# Fitting a nanobody to a helix that is part charged, part hydrophobic

An exposed helix with charges at one end and leucines at the other poses two problems at once. A binder has to replace the water it strips from the charged groups, and cover bare hydrocarbon only a turn or two away. The target here, a BON domain-containing protein from Pseudomonadota, presented such a helix beside a short stretch of strand.

Target sequence: MIKAEVSDDQVTENVKTALLLDEKIKDFDIAAVTLKGDVRLTGFVDTQSRIDYVTKLVRNADGIHSIHDELSINKVN

Starting nanobody: QVQLVESGGGLVQAGGSLRLSCAASGFTSSPNVVAWYRQAPGKEREWVAAISIRPDITKYADSVKGRFTISRDNAKNTVYLQMNSLKPEDTAVYYCYVPRDEDYWGQGTQVTVSA

Structure prediction before any mutation:
Amino acid sequence: MIKAEVSDDQVTENVKTALLLDEKIKDFDIAAVTLKGDVRLTGFVDTQSRIDYVTKLVRNADGIHSIHDELSINKVN
Amino acid sequence: QVQLVESGGGLVQAGGSLRLSCAASGFTSSPNVVAWYRQAPGKEREWVAAISIRPDITKYADSVKGRFTISRDNAKNTVYLQMNSLKPEDTAVYYCYVPRDEDYWGQGTQVTVSA
């Protein structure tokens, strides 16, 4: 029989799970939506290094075709 | 319609124990991850503990490690937070959270720990 494919809703859940479980990013408000396996990340973080860390973490989740990093660095003033 | 209902909060003396429940209904399949957050008066909501199926792990904030235990009963779609050795700084409204297609939050249950 054909294996069940990972739906976009499942991909979103997998991404959010990875973000929630990670000690270094759990305190940032990062949103994820998925369309046809393409994950869009939005929200604010503190540094570019944090963005790089987040995208690396998300890339390991099941069902991802690509990542569209729309994260912004929250600069004070 | 999706609902998360917390229960088990109350007033307890320091050193005491409480067990919180988060009952989930309306999901077509069991959530992969469920987390507990808490919010004390005048503070931001903080992450407390999470339990996940994929990967099969539990995680805790440093402030509660060794005192709190998260567990789940998938047949009942219920997640539990066993809180032992309670301290006044554990006083907060406790919320369960399920990240899926949307971000689902319960309405919260009050835990008050008196000296």
């Amino acid at each position: 029989m054909i294996k069940a494919e990972v739906s976009d809703d499942q991909v979103t859940e997998n991404v959010k799970t990875a973000l929630l479980l990670d000690e270094k990013i759990k305190d940032f408000d990062i949103a994820a939506v998925t369309l046809k396996g393409d994950v869009r990340l939005t929200g604010f973080v503190d540094t570019q290094s944090r963005i790089d860390y987040v995208t690396k973490l998300v890339r390991n989740a099941d069902g991802i075709h690509s990542i569209h990093d729309e994260l912004s660095i929250n600069k004070v003033n | 319609q999706v609902q998360l209902v917390e229960s088990g909060g109350g007033l307890v003396q320091a050193g005491g124990s409480l067990r919180l429940s988060c009952a989930a209904s309306g999901f077509t399949s069991s959530p992969n991850v469920v987390a507990w957050y808490r919010q004390a008066p005048g503070k931001e909501r903080e992450w407390v503990a999470a339990i996940s199926i994929r990967p099969d792990i539990t995680k805790y904030a440093d402030s509660v490690k060794g005192r709190f235990t998260i567990s789940r009963d998938n047949a009942k779609n219920t997640v539990y937070l066993q809180m032992n050795s309670l301290k006044p700084e554990d006083t907060a409204v406790y919320y369960c959270y399920v990240p899926r297609d949307e971000d689902y939050w319960g309405q919260g249950t009050q835990v008050t720990v008196s000296a």

Every structure and every effect on binding described here came from computation, not experiment. Numbering is sequential along each chain and follows no antibody scheme.

The target's Asp9, Glu13 and Lys16 formed the charged stretch, which led through Thr17 to Leu20 and Leu21. A script chose the substitutions, making each candidate from the best design so far.

## CDR1 and its neighbours along the helix

The first candidate combined N32R and R100K. The binder's Asn32 had touched target Glu13 and hydrogen-bonded to Thr17, while its Arg100 formed a salt bridge with Glu13. The predicted effect was detrimental. Lys100 kept the salt bridge, but Arg32 hydrogen-bonded to target Asn14 instead of Thr17, and binder Pro55 left Leu21. Preserving the charge pair was apparently insufficient, though neither substitution could be blamed alone.

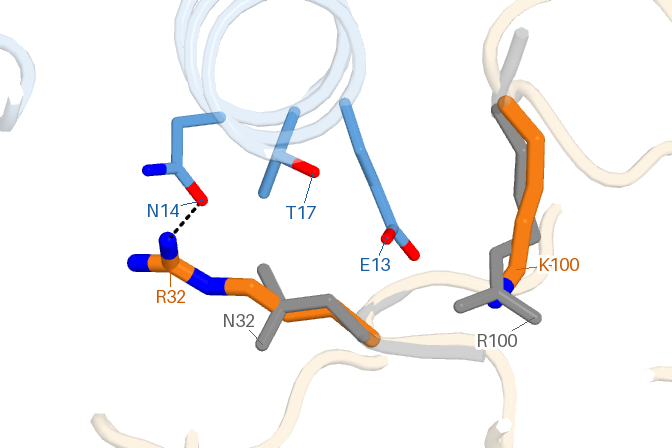
N32R and R100K near target Glu13, Asn14 and Thr17, with old side chains gray, new ones orange and target residues blue. In every panel, a dashed line is a polar contact in that particular model; some don't hold up in repeat predictions, and the text doesn't count them.

V33N put an amide in place of a binder valine that rested against target Thr17 and Leu20. Computationally, this candidate bound less well than the starting design. The pose shifted, and Asn33 hydrogen-bonded to target Glu13 and Asn14, but neither it nor binder Tyr37 packed against Leu20. The new polar contacts probably did not repay the lost hydrophobic cover.

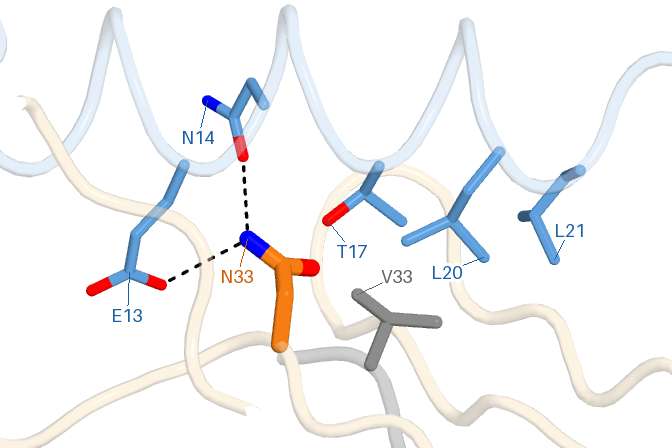
V33N with target Glu13, Asn14, Thr17, Leu20 and Leu21.

Next came V33L with P55F, changing that same valine and the CDR2 proline that lay on target Leu21. Predicted affinity worsened greatly. The complex could not be modelled reliably, so there were no new contacts to read. Both substitutions added bulk, making crowding one possibility.

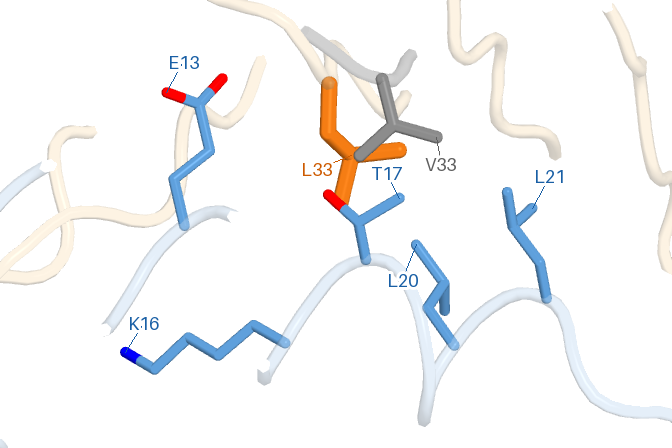
V33L with target Glu13, Lys16, Thr17, Leu20 and Leu21.

## CDR3 around the target's Lys16

D103P replaced the binder aspartate that formed a salt bridge with target Lys16. With proline in place, predicted binding fell, and the binder's placement became uncertain. Proline cannot pair with a charge and also restricts the backbone, and either property could have mattered.

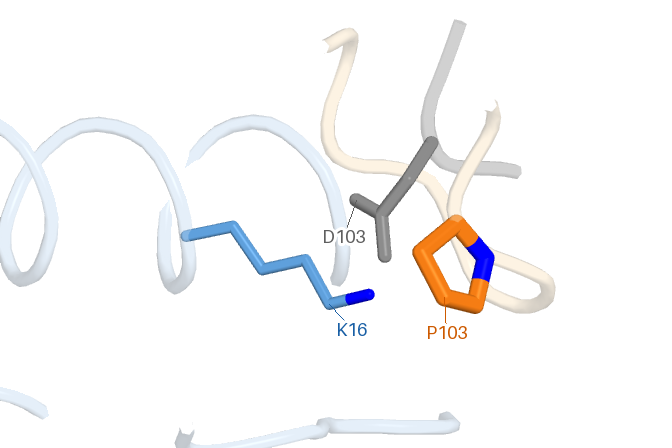
D103P beside target Lys16.

N32R returned alongside P99D. Binder Asn32 had contacted target Glu13 and Thr17, and Pro99 had sat against Lys16 and Leu20. The calculation judged the pair strongly detrimental and gave no trustworthy pose. Although aspartate might in principle pair with Lys16, it would also bring charge near a leucine and loosen the loop.

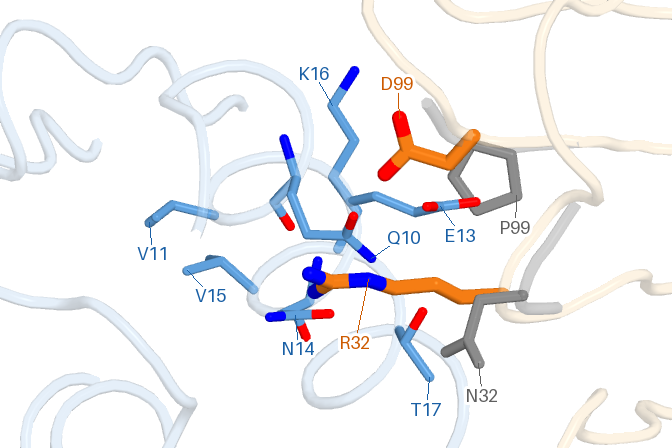
N32R and P99D laid onto the earlier design's pose, with target residues Gln10 through Thr17.

## The surface facing Leu20 and Leu21

A35S and Y97E altered two binder residues that both touched target Leu20. In the model, this candidate bound far less favorably than the starting design. No dependable structure emerged, but surrounding a leucine with a hydroxyl and a carboxylate would plausibly cost hydration and return little.

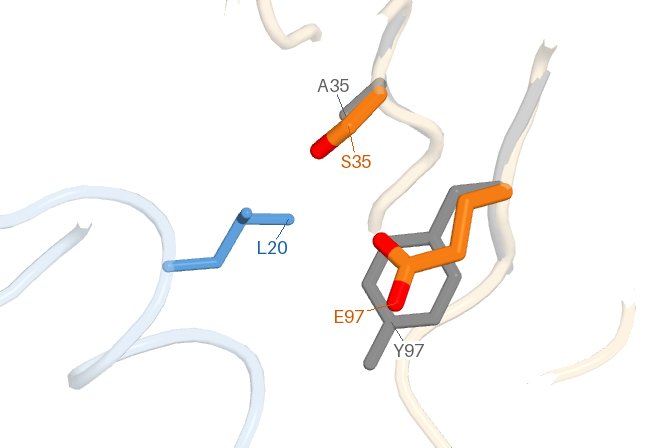
A35S and Y97E laid onto the earlier design's pose, beside target Leu20.

Another pair was A35M and A50V. Binder Ala35 met target Leu20, while Ala50 only grazed Leu21. Predicted affinity improved, and this became the best design so far, with both substitutions carried forward.

Met35 reached target Thr17 as well as Leu20, whereas Val50 still scarcely met Leu21. The pose shifted, bringing binder Trp47 onto Leu21. Binder Asn32 and Val33 gave up their Thr17 contacts and packed against Gln10 and Glu13, respectively. Fuller coverage of the leucines seemed the likely benefit, although the two substitutions were not tested separately.

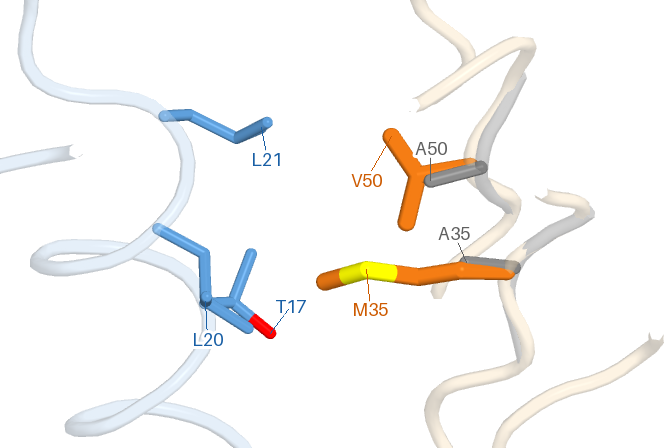
A35M and A50V with target Thr17, Leu20 and Leu21, the old binder laid onto the new pose.

M35F then exchanged that methionine, lying across target Thr17 and Leu20, for an aromatic ring. With phenylalanine in place, predicted binding rose, and the design carrying Phe35 and Val50 became the best so far. Phe35 kept both contacts and added Leu21. Binder Val50 now also settled against Leu21, and Asp101 gained a backbone hydrogen bond to target Lys16. The broad, rigid ring probably spanned the two leucines better than a flexible chain could.

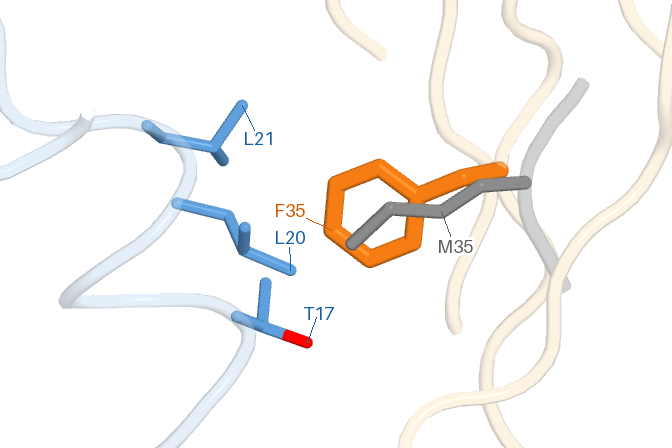
M35F with target Thr17, Leu20 and Leu21.

## CDR1 and CDR3 across the site

P31Y changed a binder proline that only brushed target Glu13. The computed verdict, against the Phe35 design, was detrimental. Tyr31 made hardly any contact either. Binder Val33 gained a backbone hydrogen bond to Glu13, but Asn32 lost its packing against Gln10 and Arg100 its packing against Glu13. The cost was probably indirect, passed along through the loop's shape.

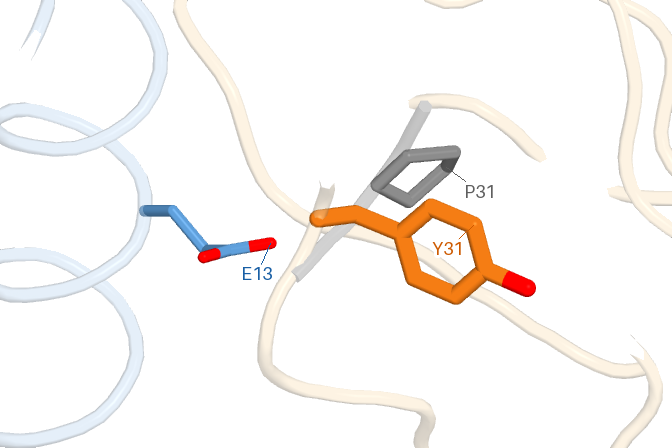
P31Y beside target Glu13.

F35T with D101A involved both ends of the site. Binder Phe35 covered target Thr17 and both leucines. Binder Asp101 hydrogen-bonded to Thr12 and Lys16 and reached the target's strand, touching its Val33 and bonding to the backbone of Thr34. Computationally, the candidate bound far worse than the best design so far, and its pose was unresolved. Losing the ring, the carboxylate or both could have been responsible.

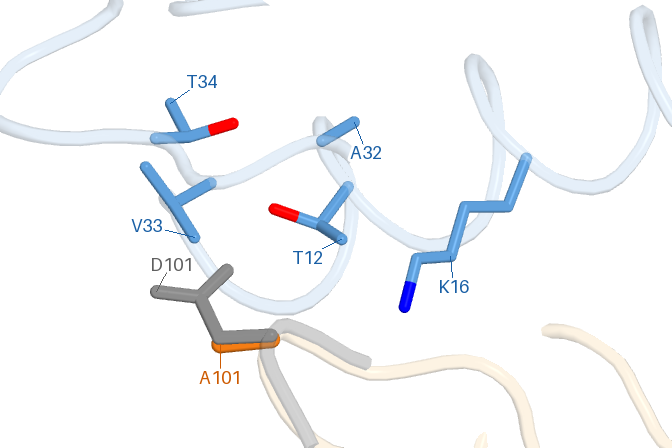
D101A laid onto the earlier design's pose, with target Thr12, Lys16, Ala32, Val33 and Thr34.

N32P and Y97V came together. Binder Asn32 lay against target Gln10 and made a backbone hydrogen bond to Glu13, while Tyr97 touched Leu20. Predicted affinity dropped sharply, leaving no reliable geometry to inspect. Proline may have distorted CDR1, and valine may have been too short to reach the leucine.

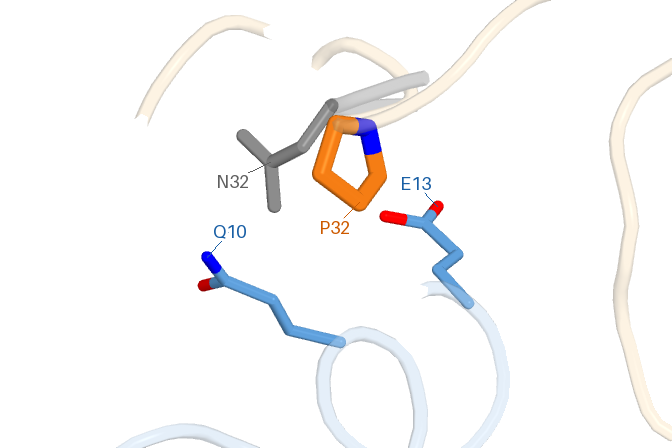
N32P laid onto the earlier design's pose, with target Gln10 and Glu13.

## The loops over the charged stretch

P99A changed only the binder proline resting on target Lys16. With alanine there, predicted binding fell steeply and the binder could not be placed with confidence. Alanine adds neither charge nor bulk, so the result suggested that the proline ring itself mattered, through its packing or its restraint of CDR3.

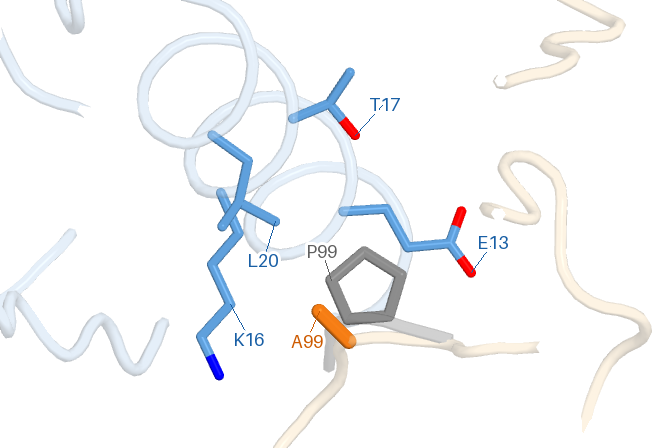
P99A laid onto the earlier design's pose, with target Glu13, Lys16, Thr17 and Leu20.

P99F and R100K altered that proline on Lys16 and the adjoining arginine, which in this design formed salt bridges with both target Asp9 and Glu13. The pair was computed to be strongly detrimental, with no credible pose. Losing proline might have sufficed, though lysine also lacks the broad guanidinium group that helps arginine engage two carboxylates.

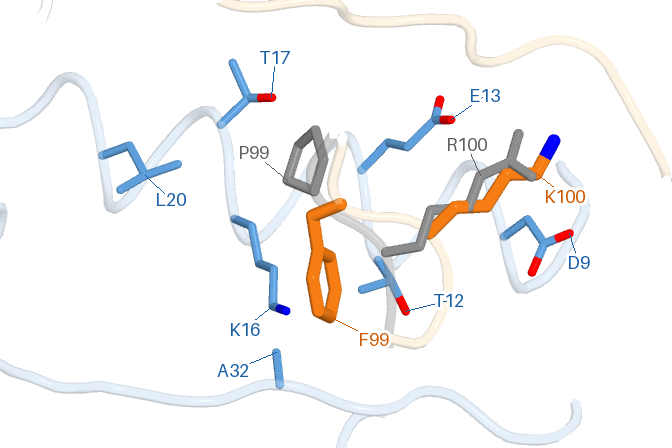
P99F and R100K laid onto the earlier design's pose, with target residues including Asp9, Glu13 and Lys16.

P31R and P99K put positive charges in place of two binder prolines, one at the fringe of target Glu13 and the other against Lys16. The modelled binding was much poorer than that of the best design so far, and the contacts could not be established. Lys99 would have freed the backbone and might also have repelled the target's lysine.

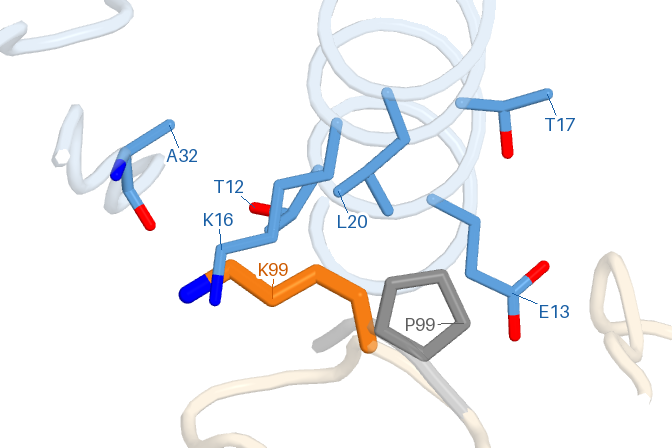
P99K laid onto the earlier design's pose, with target residues including Glu13, Lys16 and Leu20.

D101Q lengthened and neutralized the binder aspartate that linked target Thr12 and Lys16 with the strand. Predicted affinity worsened. Gln101 kept the hydrogen bonds to Thr12 and the Thr34 backbone and gained contact with Asp9, but lost the backbone bond to Lys16 and the packing against target Val33. Binder Asn32 also slipped off Gln10. The shorter, negative side chain seemed better suited to this spot near a lysine.

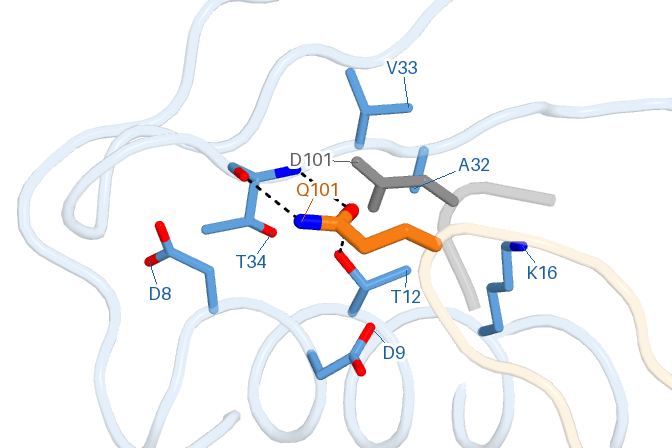
D101Q with target residues including Asp9, Thr12, Lys16, Val33 and Thr34.

V98T swapped a methyl for a hydroxyl on a binder residue that hardly reached target Glu13. With threonine in place, predicted binding fell a long way, and no pose was convincing. The interface contacts did not explain this. Val98 may have supported CDR3 from within the nanobody.

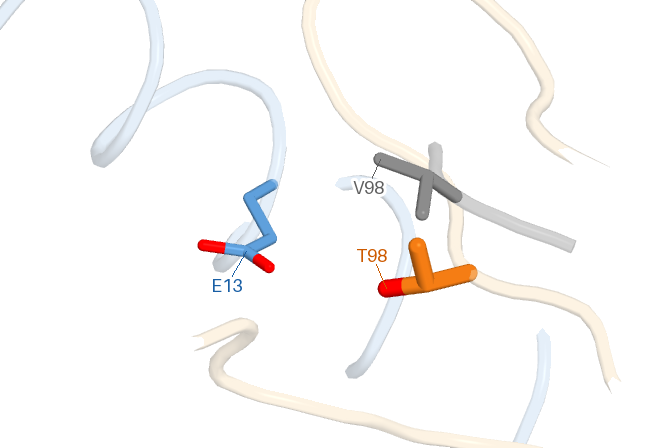
V98T near target Glu13.

P99N placed a neutral amide where the binder's proline met target Lys16. The prediction was strongly unfavorable, and the arrangement of the complex was uncertain. Small, aromatic, charged and polar replacements had now all fared badly, alone or in pairs, which pointed to the missing proline as the common cause.

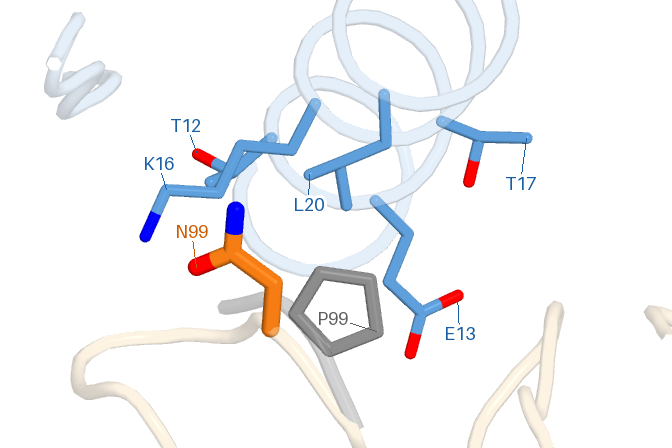
P99N laid onto the earlier design's pose, with target Thr12, Glu13, Lys16, Thr17 and Leu20.

V33L was tried alone, at a binder valine that by now leaned on target Glu13. Computationally, it bound far less well than the best design so far, without a dependable pose. Because leucine is also hydrophobic, its greater length or different branching was the likely difficulty.

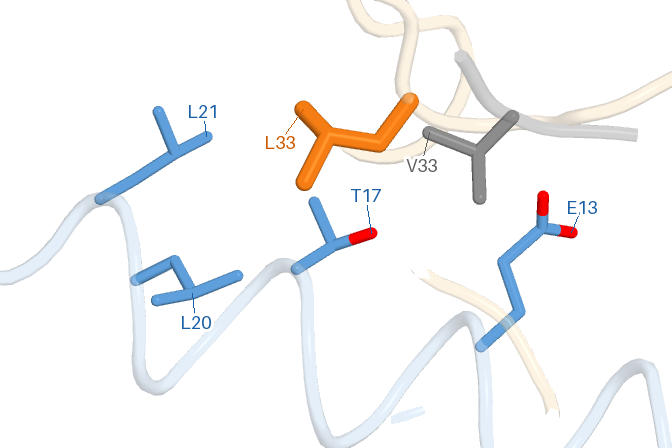
V33L with target Glu13, Thr17, Leu20 and Leu21.

R100Y replaced the binder arginine that paired with target Asp9 and Glu13 and made a backbone hydrogen bond to Lys16. Predicted affinity worsened greatly. No new contacts could be assigned, but a neutral tyrosine cannot form either salt bridge, which probably accounted for the loss.

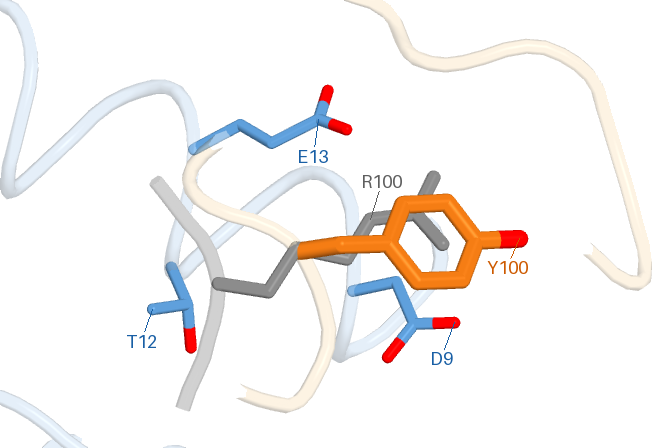
R100Y laid onto the earlier design's pose, with target Asp9, Thr12 and Glu13.

## The interface as a whole

The best design overall differed from the start by A35F and A50V. It was predicted to bind far better than the starting nanobody, with moderate confidence in the modelled interface.

Final sequence: QVQLVESGGGLVQAGGSLRLSCAASGFTSSPNVVFWYRQAPGKEREWVAVISIRPDITKYADSVKGRFTISRDNAKNTVYLQMNSLKPEDTAVYYCYVPRDEDYWGQGTQVTVSA

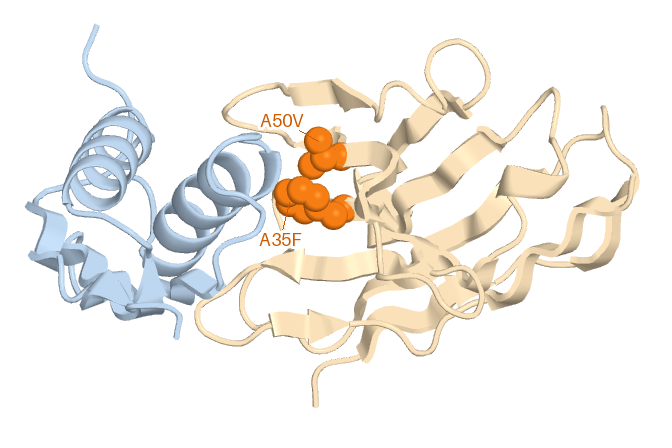
The final complex, with the target pale blue, the binder pale orange and the side chains from A35F and A50V as orange spheres.

At the hydrophobic end of the helix, the predictions favored a broad nonpolar surface. Binder Phe35 spanned target Thr17, Leu20 and Leu21, flanked by Tyr97 on Leu20 and by Trp47 and Val50 on Leu21. Phenylalanine's advantage over methionine was shown in isolation, whereas the contribution of Val50 was not.

At the charged end, they favored complementary charges on CDR3: Arg100 for target Asp9 and Glu13, Asp103 for Lys16, and a short Asp101 hydrogen-bonding to both helix and strand. They also favored keeping the binder's compact Val33 and Val98 and its Pro31 and especially Pro99, probably for fit and loop shape.

The changes to avoid, by these predictions, were removing those charges or prolines, enlarging binder position 33, and making the nonpolar positions polar, even when that offered new hydrogen bonds.